The target is endoribonuclease YbeY from Bacillota: MSIVITVQNVEVSEQLLAVAEKAALEALRRFGDAGAEVSLLITDEELIRELNRTWRGVDAPTDVLSFSLLEGEDGPPVEEPEQGAEPESGQGAEQLPVLLGDVVISLPRVYRQAAEYGHTVEREMAFLTVHGVLHLLGFGHDSAEERSIMRESEEAVLSGIGYSRQGD

The starting binder is a 77-residue minibinder: MIKLIKILDFFKKFPFLSFYYYVYRRYISDKGYILKNSILSEEKIKDFVTGIMEVKVYKDGKLVKIYRRKFKVRIYN

Here is the predicted structure of the unmutated complex.
Amino acid sequence: MSIVITVQNVEVSEQLLAVAEKAALEALRRFGDAGAEVSLLITDEELIRELNRTWRGVDAPTDVLSFSLLEGEDGPPVEEPEQGAEPESGQGAEQLPVLLGDVVISLPRVYRQAAEYGHTVEREMAFLTVHGVLHLLGFGHDSAEERSIMRESEEAVLSGIGYSRQGD
Amino acid sequence: MIKLIKILDFFKKFPFLSFYYYVYRRYISDKGYILKNSILSEEKIKDFVTGIMEVKVYKDGKLVKIYRRKFKVRIYN
């Protein structure tokens, strides 16, 4: 299991990055498969708004977006490099990770929502990260049952990393 | 082991960083490589976006490898 974190157009404390990483790893530990990998992008409101417009057709900011990479429908696996030449280093080529996709978080929304909901910035970052990763793992909230399962799963992850009981 | 990757070039149109980093990690130990990512095609169907994403690898200004992956992505907020 691994989390790749990219920060774009914002500054994020090392402490807040560690919270996001811990939240994502715990979500994968509870509900993911061995070898799962998630990319997490923490960015500003302008970039996430543009992604929301381009990919969802909604010209508005949002707090989180998840791009769930659906592997191998019922067909063959994802294509490998066409040329077949191996990289010179050779490190990290033994086993391909299971790429779940990307989670994009608006840092300004983390701060604003933490203030509005009356909990820490760390708690809000953890929540949005868990929410995004659960979507990559196939959780949804289209029905009332799905919403209930997702909320319970979010709380289980948050409790496991010390952020229980605030998000009610 | 968790990797923190600091600020990359601006990605307004290419959110699929997972595939970019899948390629990138193969070349991270050699400073002579430059990677360029793009979306070759995309089509929105209902709740999905399908298409082809690509990462081109250059060394000393010359194209040395191309990685392509078909994708089907469901987007949530």
């Amino acid at each position: 299991m691994s989390i790749v974190i990219t920060v774009q157009n914002v500054e994020v404390s090392e402490q807040l990055l560690a919270v996001a990483e811990k939240a994502a790893l715990e979500a994968l530990r509870r509900f993911g498969d061995a070898g799962a990998e998630v990319s997490l992008l923490i960015t500003d409101e302008e970039l996430i708004r543009e992604l929301n417009r381009t990919w969802r057709g909604v010209d508005a900011p949002t707090d989180v977006l998840s791009f769930s990479l659906l592997e191998g429908e019922d067909g063959p696996p994802v294509e490998e490099p066409e040329q077949g030449a191996e990289p010179e280093s050779g490190q990290g080529a033994e086993q391909l990770p299971v790429l779940l996709g990307d989670v994009v978080i608006s840092l300004p929304r983390v701060y604003r929502q933490a203030a509005e909901y009356g909990h820490t910035v760390e708690r809000e970052m953890a929540f949005l990260t868990v929410h995004g990763v659960l979507h990559l793992l196939g959780f949804g909230h289209d029905s009332a049952e799905e919403r209930s399962i997702m909320r319970e799963s979010e709380e289980a992850v948050l409790s496991g990393i010390g952020y229980s009981r605030q998000g009610d | 082991m968790i990797k923190l990757i600091k600020i990359l070039d601006f990605f307004k149109k290419f959110p699929f960083l997972s595939f970019y980093y899948y390629v990138y990690r193969r070349y991270i130990s050699d400073k002579g490589y430059i990677l360029k990512n793009s979306i070759l095609s995309e089509e929105k169907i209902k709740d999905f976006v399908t298409g082809i994403m690509e990462v081109k690898v250059y060394k000393d200004g010359k194209l040395v490898k191309i990685y392509r992956r078909k994708f089907k992505v469901r987007i949530y907020n």

Every structure here is computed, and every verdict on binding is a prediction drawn from a modelled interface, with nothing measured.

Is predicted binding lower or higher after the binder mutations E42→Y + F48→G? Lower, so the starting binder remains the parent sequence. In the binder's first strand, tyrosine packs on target W55, which E42 only grazed. In the second strand, glycine gives up the contact F48 made with target L70, and binder L4 and I5 also lose their hold on the target. Glycine is a poor strand former and may cost more than the new ring gains.

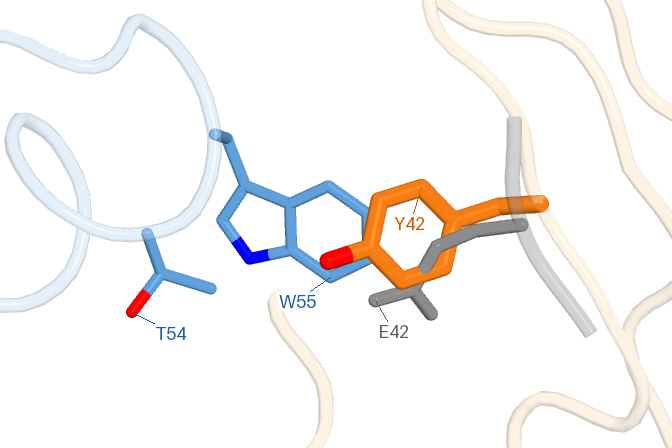
E42→Y near target T54 and W55, with the old side chain gray, the new one orange and target residues blue. Each close-up shows one of several predicted models, with close polar atoms joined by dashes; the text counts only contacts that most of the models share.

Does F11→Y + F48→G weaken the modelled interaction? Yes, it does. F11, in the first helix, only brushes target L47 and L51. Tyrosine settles against target L41 and L51, and hydrogen-bonds to target D102 and, through the backbone, W55. Glycine again loses target L70, and contacts near the binder's N-terminus fall away. Two different tyrosines have gained contacts without rescuing F48→G, which makes the glycine the likelier liability.

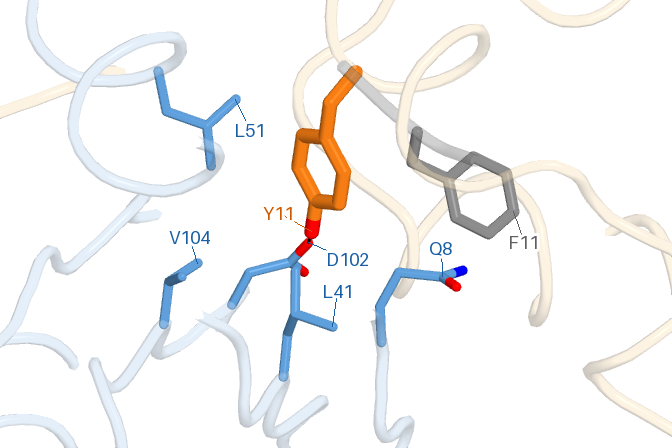
F11→Y among target Q8, L41, L51, D102 and V104.

Is K72→Q + R74→V a predicted upgrade over the parent sequence? No, it is a downgrade. Both positions lie in the binder's third strand, where K72 and R74 make backbone hydrogen bonds with target L70 and S68, respectively. Q72 still rests on L70 but bonds to S68 instead, while V74 merely skims target S66. The strand pairing appears to have slipped, which may explain the loss.

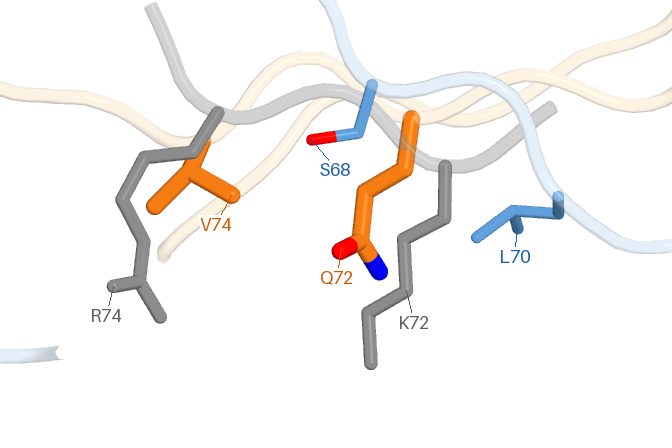
K72→Q + R74→V beside target S68 and L70, with the old binder laid onto the new pose.

Is binding expected to be lower or higher after L8→F + P15→D? Far lower, and the variant has no reliable modelled pose. Both mutations are in the first helix. L8 hardly reaches target Q8, whereas P15 sits against target L51, W55 and F67. Burying an aspartate's charge in that hydrophobic patch would be costly, though without a pose this is only an inference.

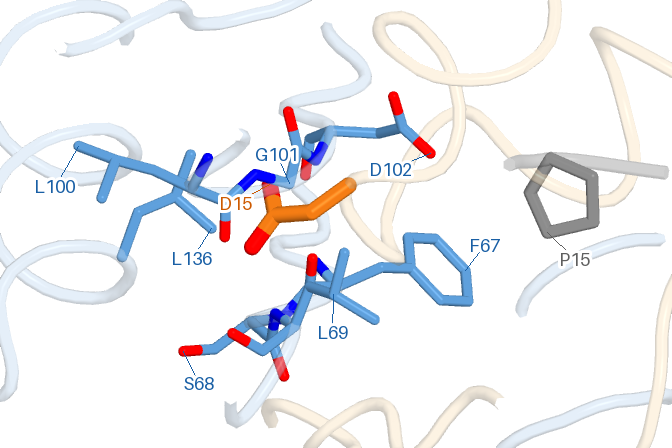
P15→D, laid onto the earlier design's pose, with target F67, S68, L69, L100, G101, D102 and L136.

Does L8→F + S29→A weaken predicted binding? No, it is essentially unaffected, and the parent sequence stays. Phenylalanine grazes target Q8 just as leucine did, and loop position 29 has no lasting target contact with either side chain. Since L8→F is tolerated here, P15→D probably caused the previous collapse. Binder L4 and I5 lose their contacts at no evident cost, so these look dispensable.

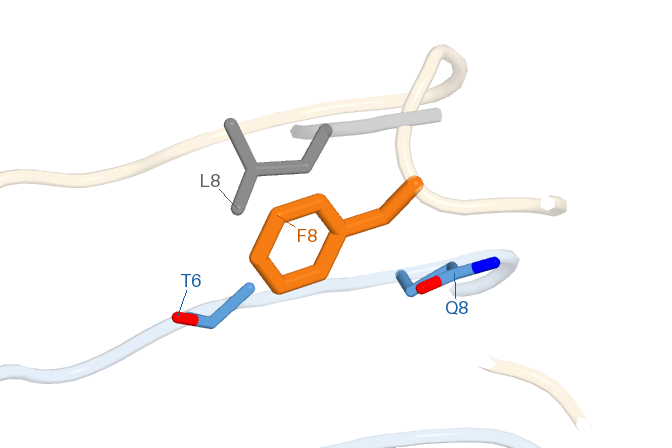
L8→F near target T6 and Q8.

Is L4→Q + F16→W an upgrade in modelled binding? No, it is a large downgrade. Glutamine in the first helix drops the contact L4 made with target I5, but the previous design lost that harmlessly. Suspicion therefore falls on the loop after this helix, where F16 packs on target W55 and F67. Tryptophan keeps only W55, suggesting that the larger ring fits poorly, although it is not tested alone.

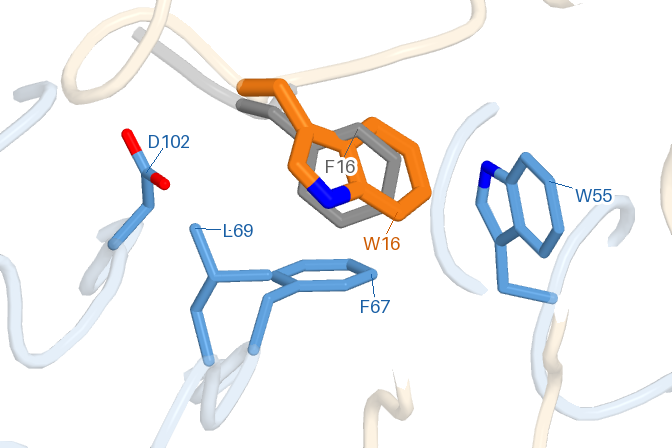
F16→W with target W55, F67, L69 and D102.

Is computed binding lower or higher after Y21→T + I66→Y? Lower. Y21, in the second helix, packs on target V4, which threonine scarcely reaches. In the third strand, I66 only brushes target P81 and E82, while tyrosine lies against target P81 and P87 and makes backbone hydrogen bonds with target E86 and E88. These gains involve a target loop that is probably flexible, so they may be worth little.

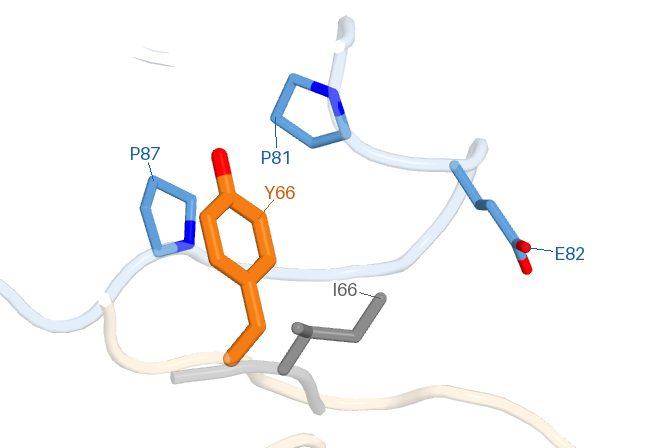
I66→Y beside target P81, E82 and P87.

Does Y21→T + I66→K weaken the predicted interaction? Yes, it weakens it. Lysine might be expected to suit the acidic target loop, yet it only grazes E80, P81 and E82 there. T21 does pack on target V4 this time, so losing that contact cannot explain both results. Threonine is the shared mutation, and its branched side chain may sit badly in a helix.

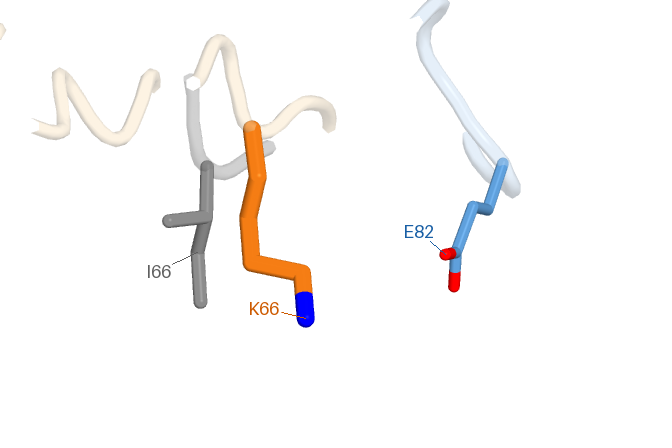
I66→K near target E82.

Is V73→A + R74→K a predicted upgrade? Yes, and this design becomes the parent sequence. In the third strand, V73 packs on target F67 and L69, whereas alanine only lightly touches target S68 and L69. K74 keeps the positive charge and the backbone hydrogen bond to target S68, and binder V64 gains a contact with target A85. The smaller residue at 73 may let the paired strands settle, but the contacts give no clear reason for the gain.

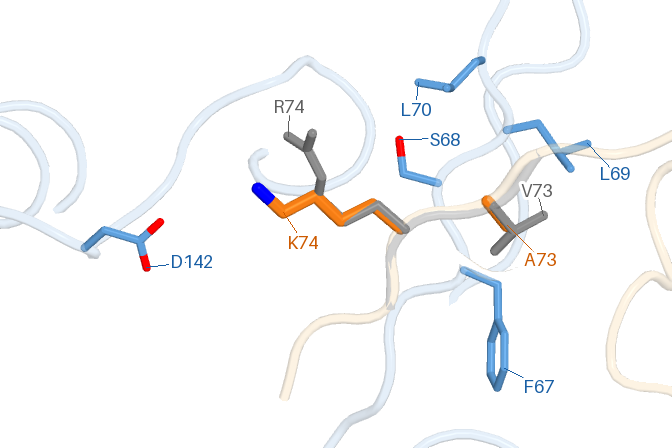
V73→A + R74→K with target F67, S68, L69, L70 and D142.

Is modelled binding lower or higher after R26→K + R69→F? Lower. Position 26, in the second helix, is marginal either way: arginine skims target P87 and L96, and lysine skims target E88. In the third strand, phenylalanine retains the packing of R69 on target P76 but cannot form its salt bridge with target E71. Elsewhere, binder F19 gains target L69 and L99, while binder L17 loses target T6 and binder F71 loses target W55. With so many shifts, neither mutation can be singled out.

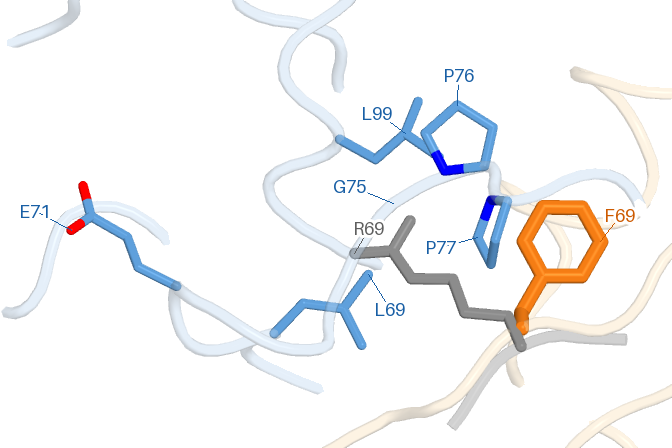
R69→F among target L69, E71, G75, P76, P77 and L99.

Does D9→Q + E42→G weaken the computed interaction? Yes, it does. Position 9, in the first helix, grazes target Q8 before and after. In the current parent sequence, E42 packs on target W55, and glycine has no side chain to do so. That lost contact, perhaps along with a floppier first strand, is the more plausible cause.

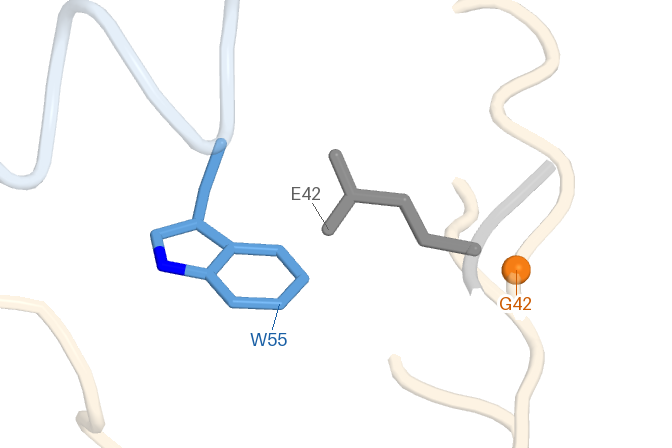
E42→G beside target W55.

Is K3→I + R69→F an upgrade for predicted binding? No, it is a downgrade. K3, early in the first helix, brushes target I3 and I5, and isoleucine makes no persistent contact. F69 gives up the salt bridge with target E71 and moves from target P76 to P77, while binder F19 again picks up target L69 and L99. Hydrophobic packing is gained as well as lost, and the contacts do not settle the cause.

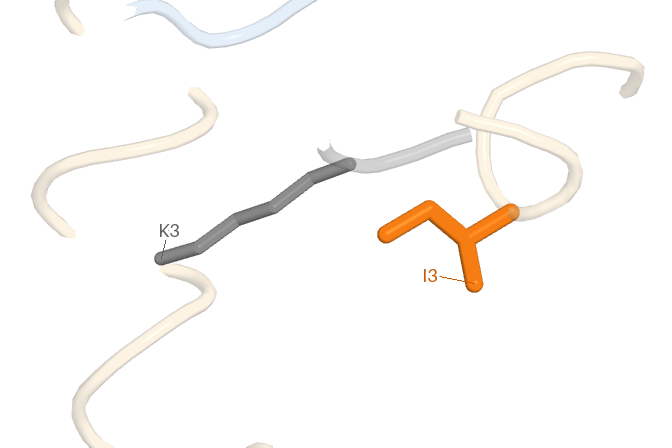
K3→I, with the old binder laid onto the new pose and no target residue close enough to draw.

Is predicted binding lower or higher after P15→A + R69→F? Higher, and both mutations pass into the parent sequence. Alanine keeps the packing of P15 on target W55 and F67, though not L51, and F69 rests on target P76 without the salt bridge. The pose shifts: binder F11 meets target E50, and binder K12 packs on target T54 and makes a backbone hydrogen bond to target W55.

R69→F lost ground with two other partners, so P15→A probably makes the difference, alone or in combination. Alanine stays small and nonpolar, unlike aspartate, and restores the backbone NH that proline lacks, which may let the first helix seat better.

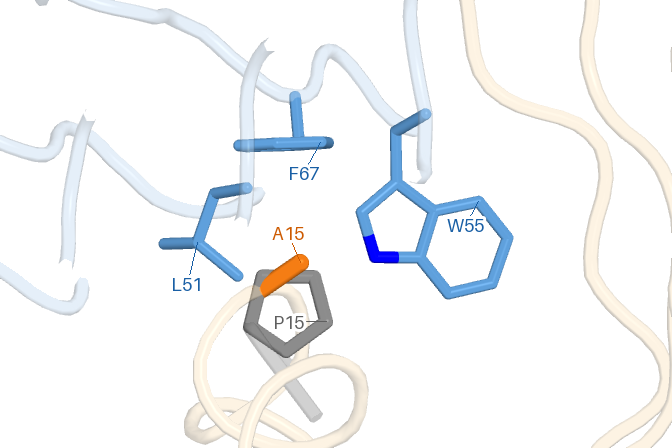
P15→A against target L51, W55 and F67.

Does R68→N + K70→R weaken modelled binding? No, it is about the same, and neither mutation is kept. In the third strand, R68 forms a salt bridge with target E79, while asparagine only skirts target P77, V78 and E80. Position 70 trades a faint contact with target E73 for one with target D74. The salt bridge seems to add little, perhaps because water competes for charges on this loop.

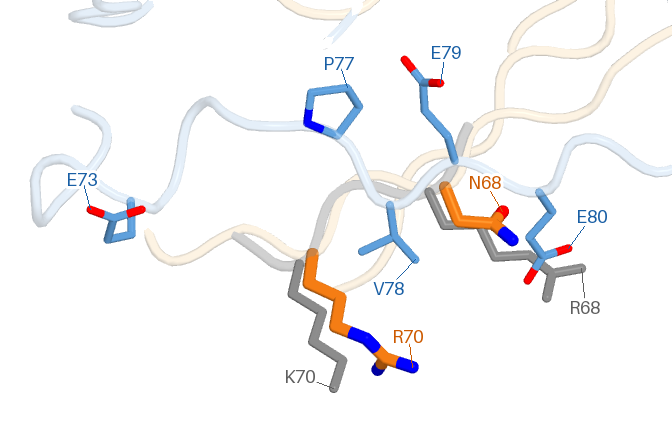
R68→N + K70→R near target E73, P77, V78, E79 and E80.

Is M1→Q + I2→L a predicted upgrade? No, it is a sideways move and is not retained. In the present pose, neither N-terminal position holds a contact with the target, before or after mutation. Farther away, binder Y67 gains target P77 and binder F69 loses target P76, among other shifts that appear to matter little.

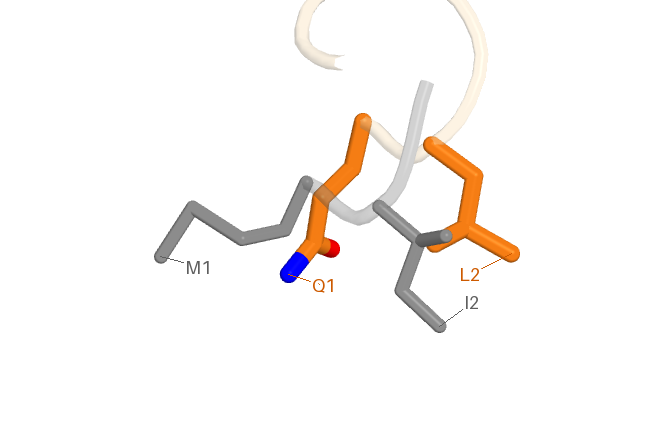
M1→Q + I2→L, with no target residue close enough to draw.

Is computed binding lower or higher after Y21→N + F48→I? Higher, making this design the parent sequence. In the second helix, asparagine keeps the contact with target V4 but gives up the hydrogen bond Y21 had to target T6. In the second strand, isoleucine only grazes target L70, where F48 packed. The contacts do not explain the gain, and neither mutation can claim it alone.

The result does show that position 21 need not be aromatic and that close packing on target L70 is optional at 48. Isoleucine favors strands, so the earlier trouble with glycine may have lain in the binder's own fold.

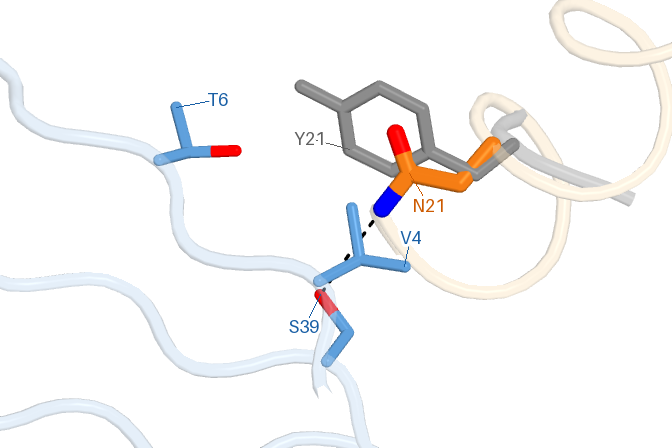
Y21→N with target V4, T6 and S39.

Does M1→Q + I2→L weaken the predicted interaction in this new parent sequence? No, it is again essentially unaffected, and the mutations are left out. Both positions remain clear of the target. Binder Y22, L63 and K65 gain contacts with target P76, P81 and V78, respectively, another sign that touching this loop is not enough.

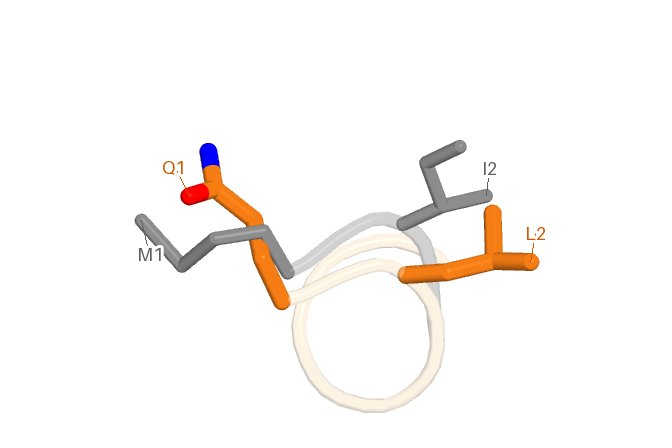
M1→Q + I2→L in the updated binder, with no target residue near enough to show.

The best design overall carries P15→A + Y21→N + F48→I + R69→F + V73→A + R74→K. It has a confident modelled interface and is predicted to bind far better than the starting binder.

Its sequence is: MIKLIKILDFFKKFAFLSFYNYVYRRYISDKGYILKNSILSEEKIKDIVTGIMEVKVYKDGKLVKIYRFKFKAKIYN

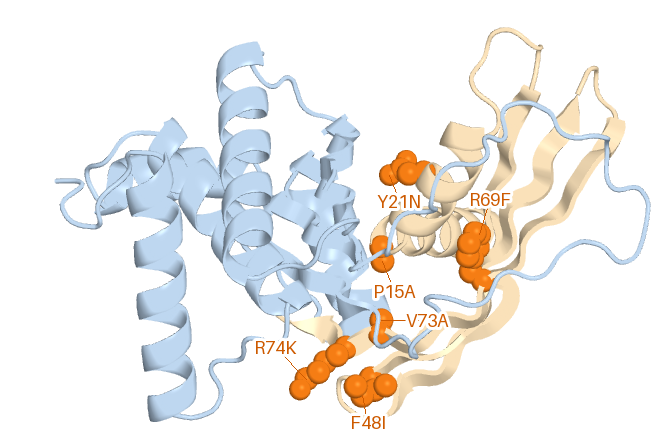
The final complex, with the target pale blue, the binder pale orange and side chains that differ from the start as orange spheres.

The predictions favor a binder that covers the hydrophobic patch around target W55 and F67. Small, nonpolar A15 and aromatic F16 sit there, joined by binder I75, while binder K12, I39, E42, K44 and V49 surround W55. Nearby, the nonpolar binder residues F11, F14 and L17 cover target L41, L47 and L51, and F19 and Y22 pack on target L99. Polar groups supply specific anchors: binder S18 hydrogen-bonds to target G101 and D102, and binder R25 forms a salt bridge with target E37.

The models also favor an intact strand pairing, with the backbones of binder K72, K74 and Y76 bonded to target L70, S68 and S66. Alanine suffices at binder position 73, alongside a long, basic residue at 74.

The mutations to avoid, each judged only in combination with another, are aspartate at binder position 15, tryptophan at 16, threonine at 21, glycine at 42 or 48, and the pair K72→Q + R74→V. Changing the binder's first two residues, or adding contacts with the target's acidic, proline-rich loop, offers little predicted benefit by itself.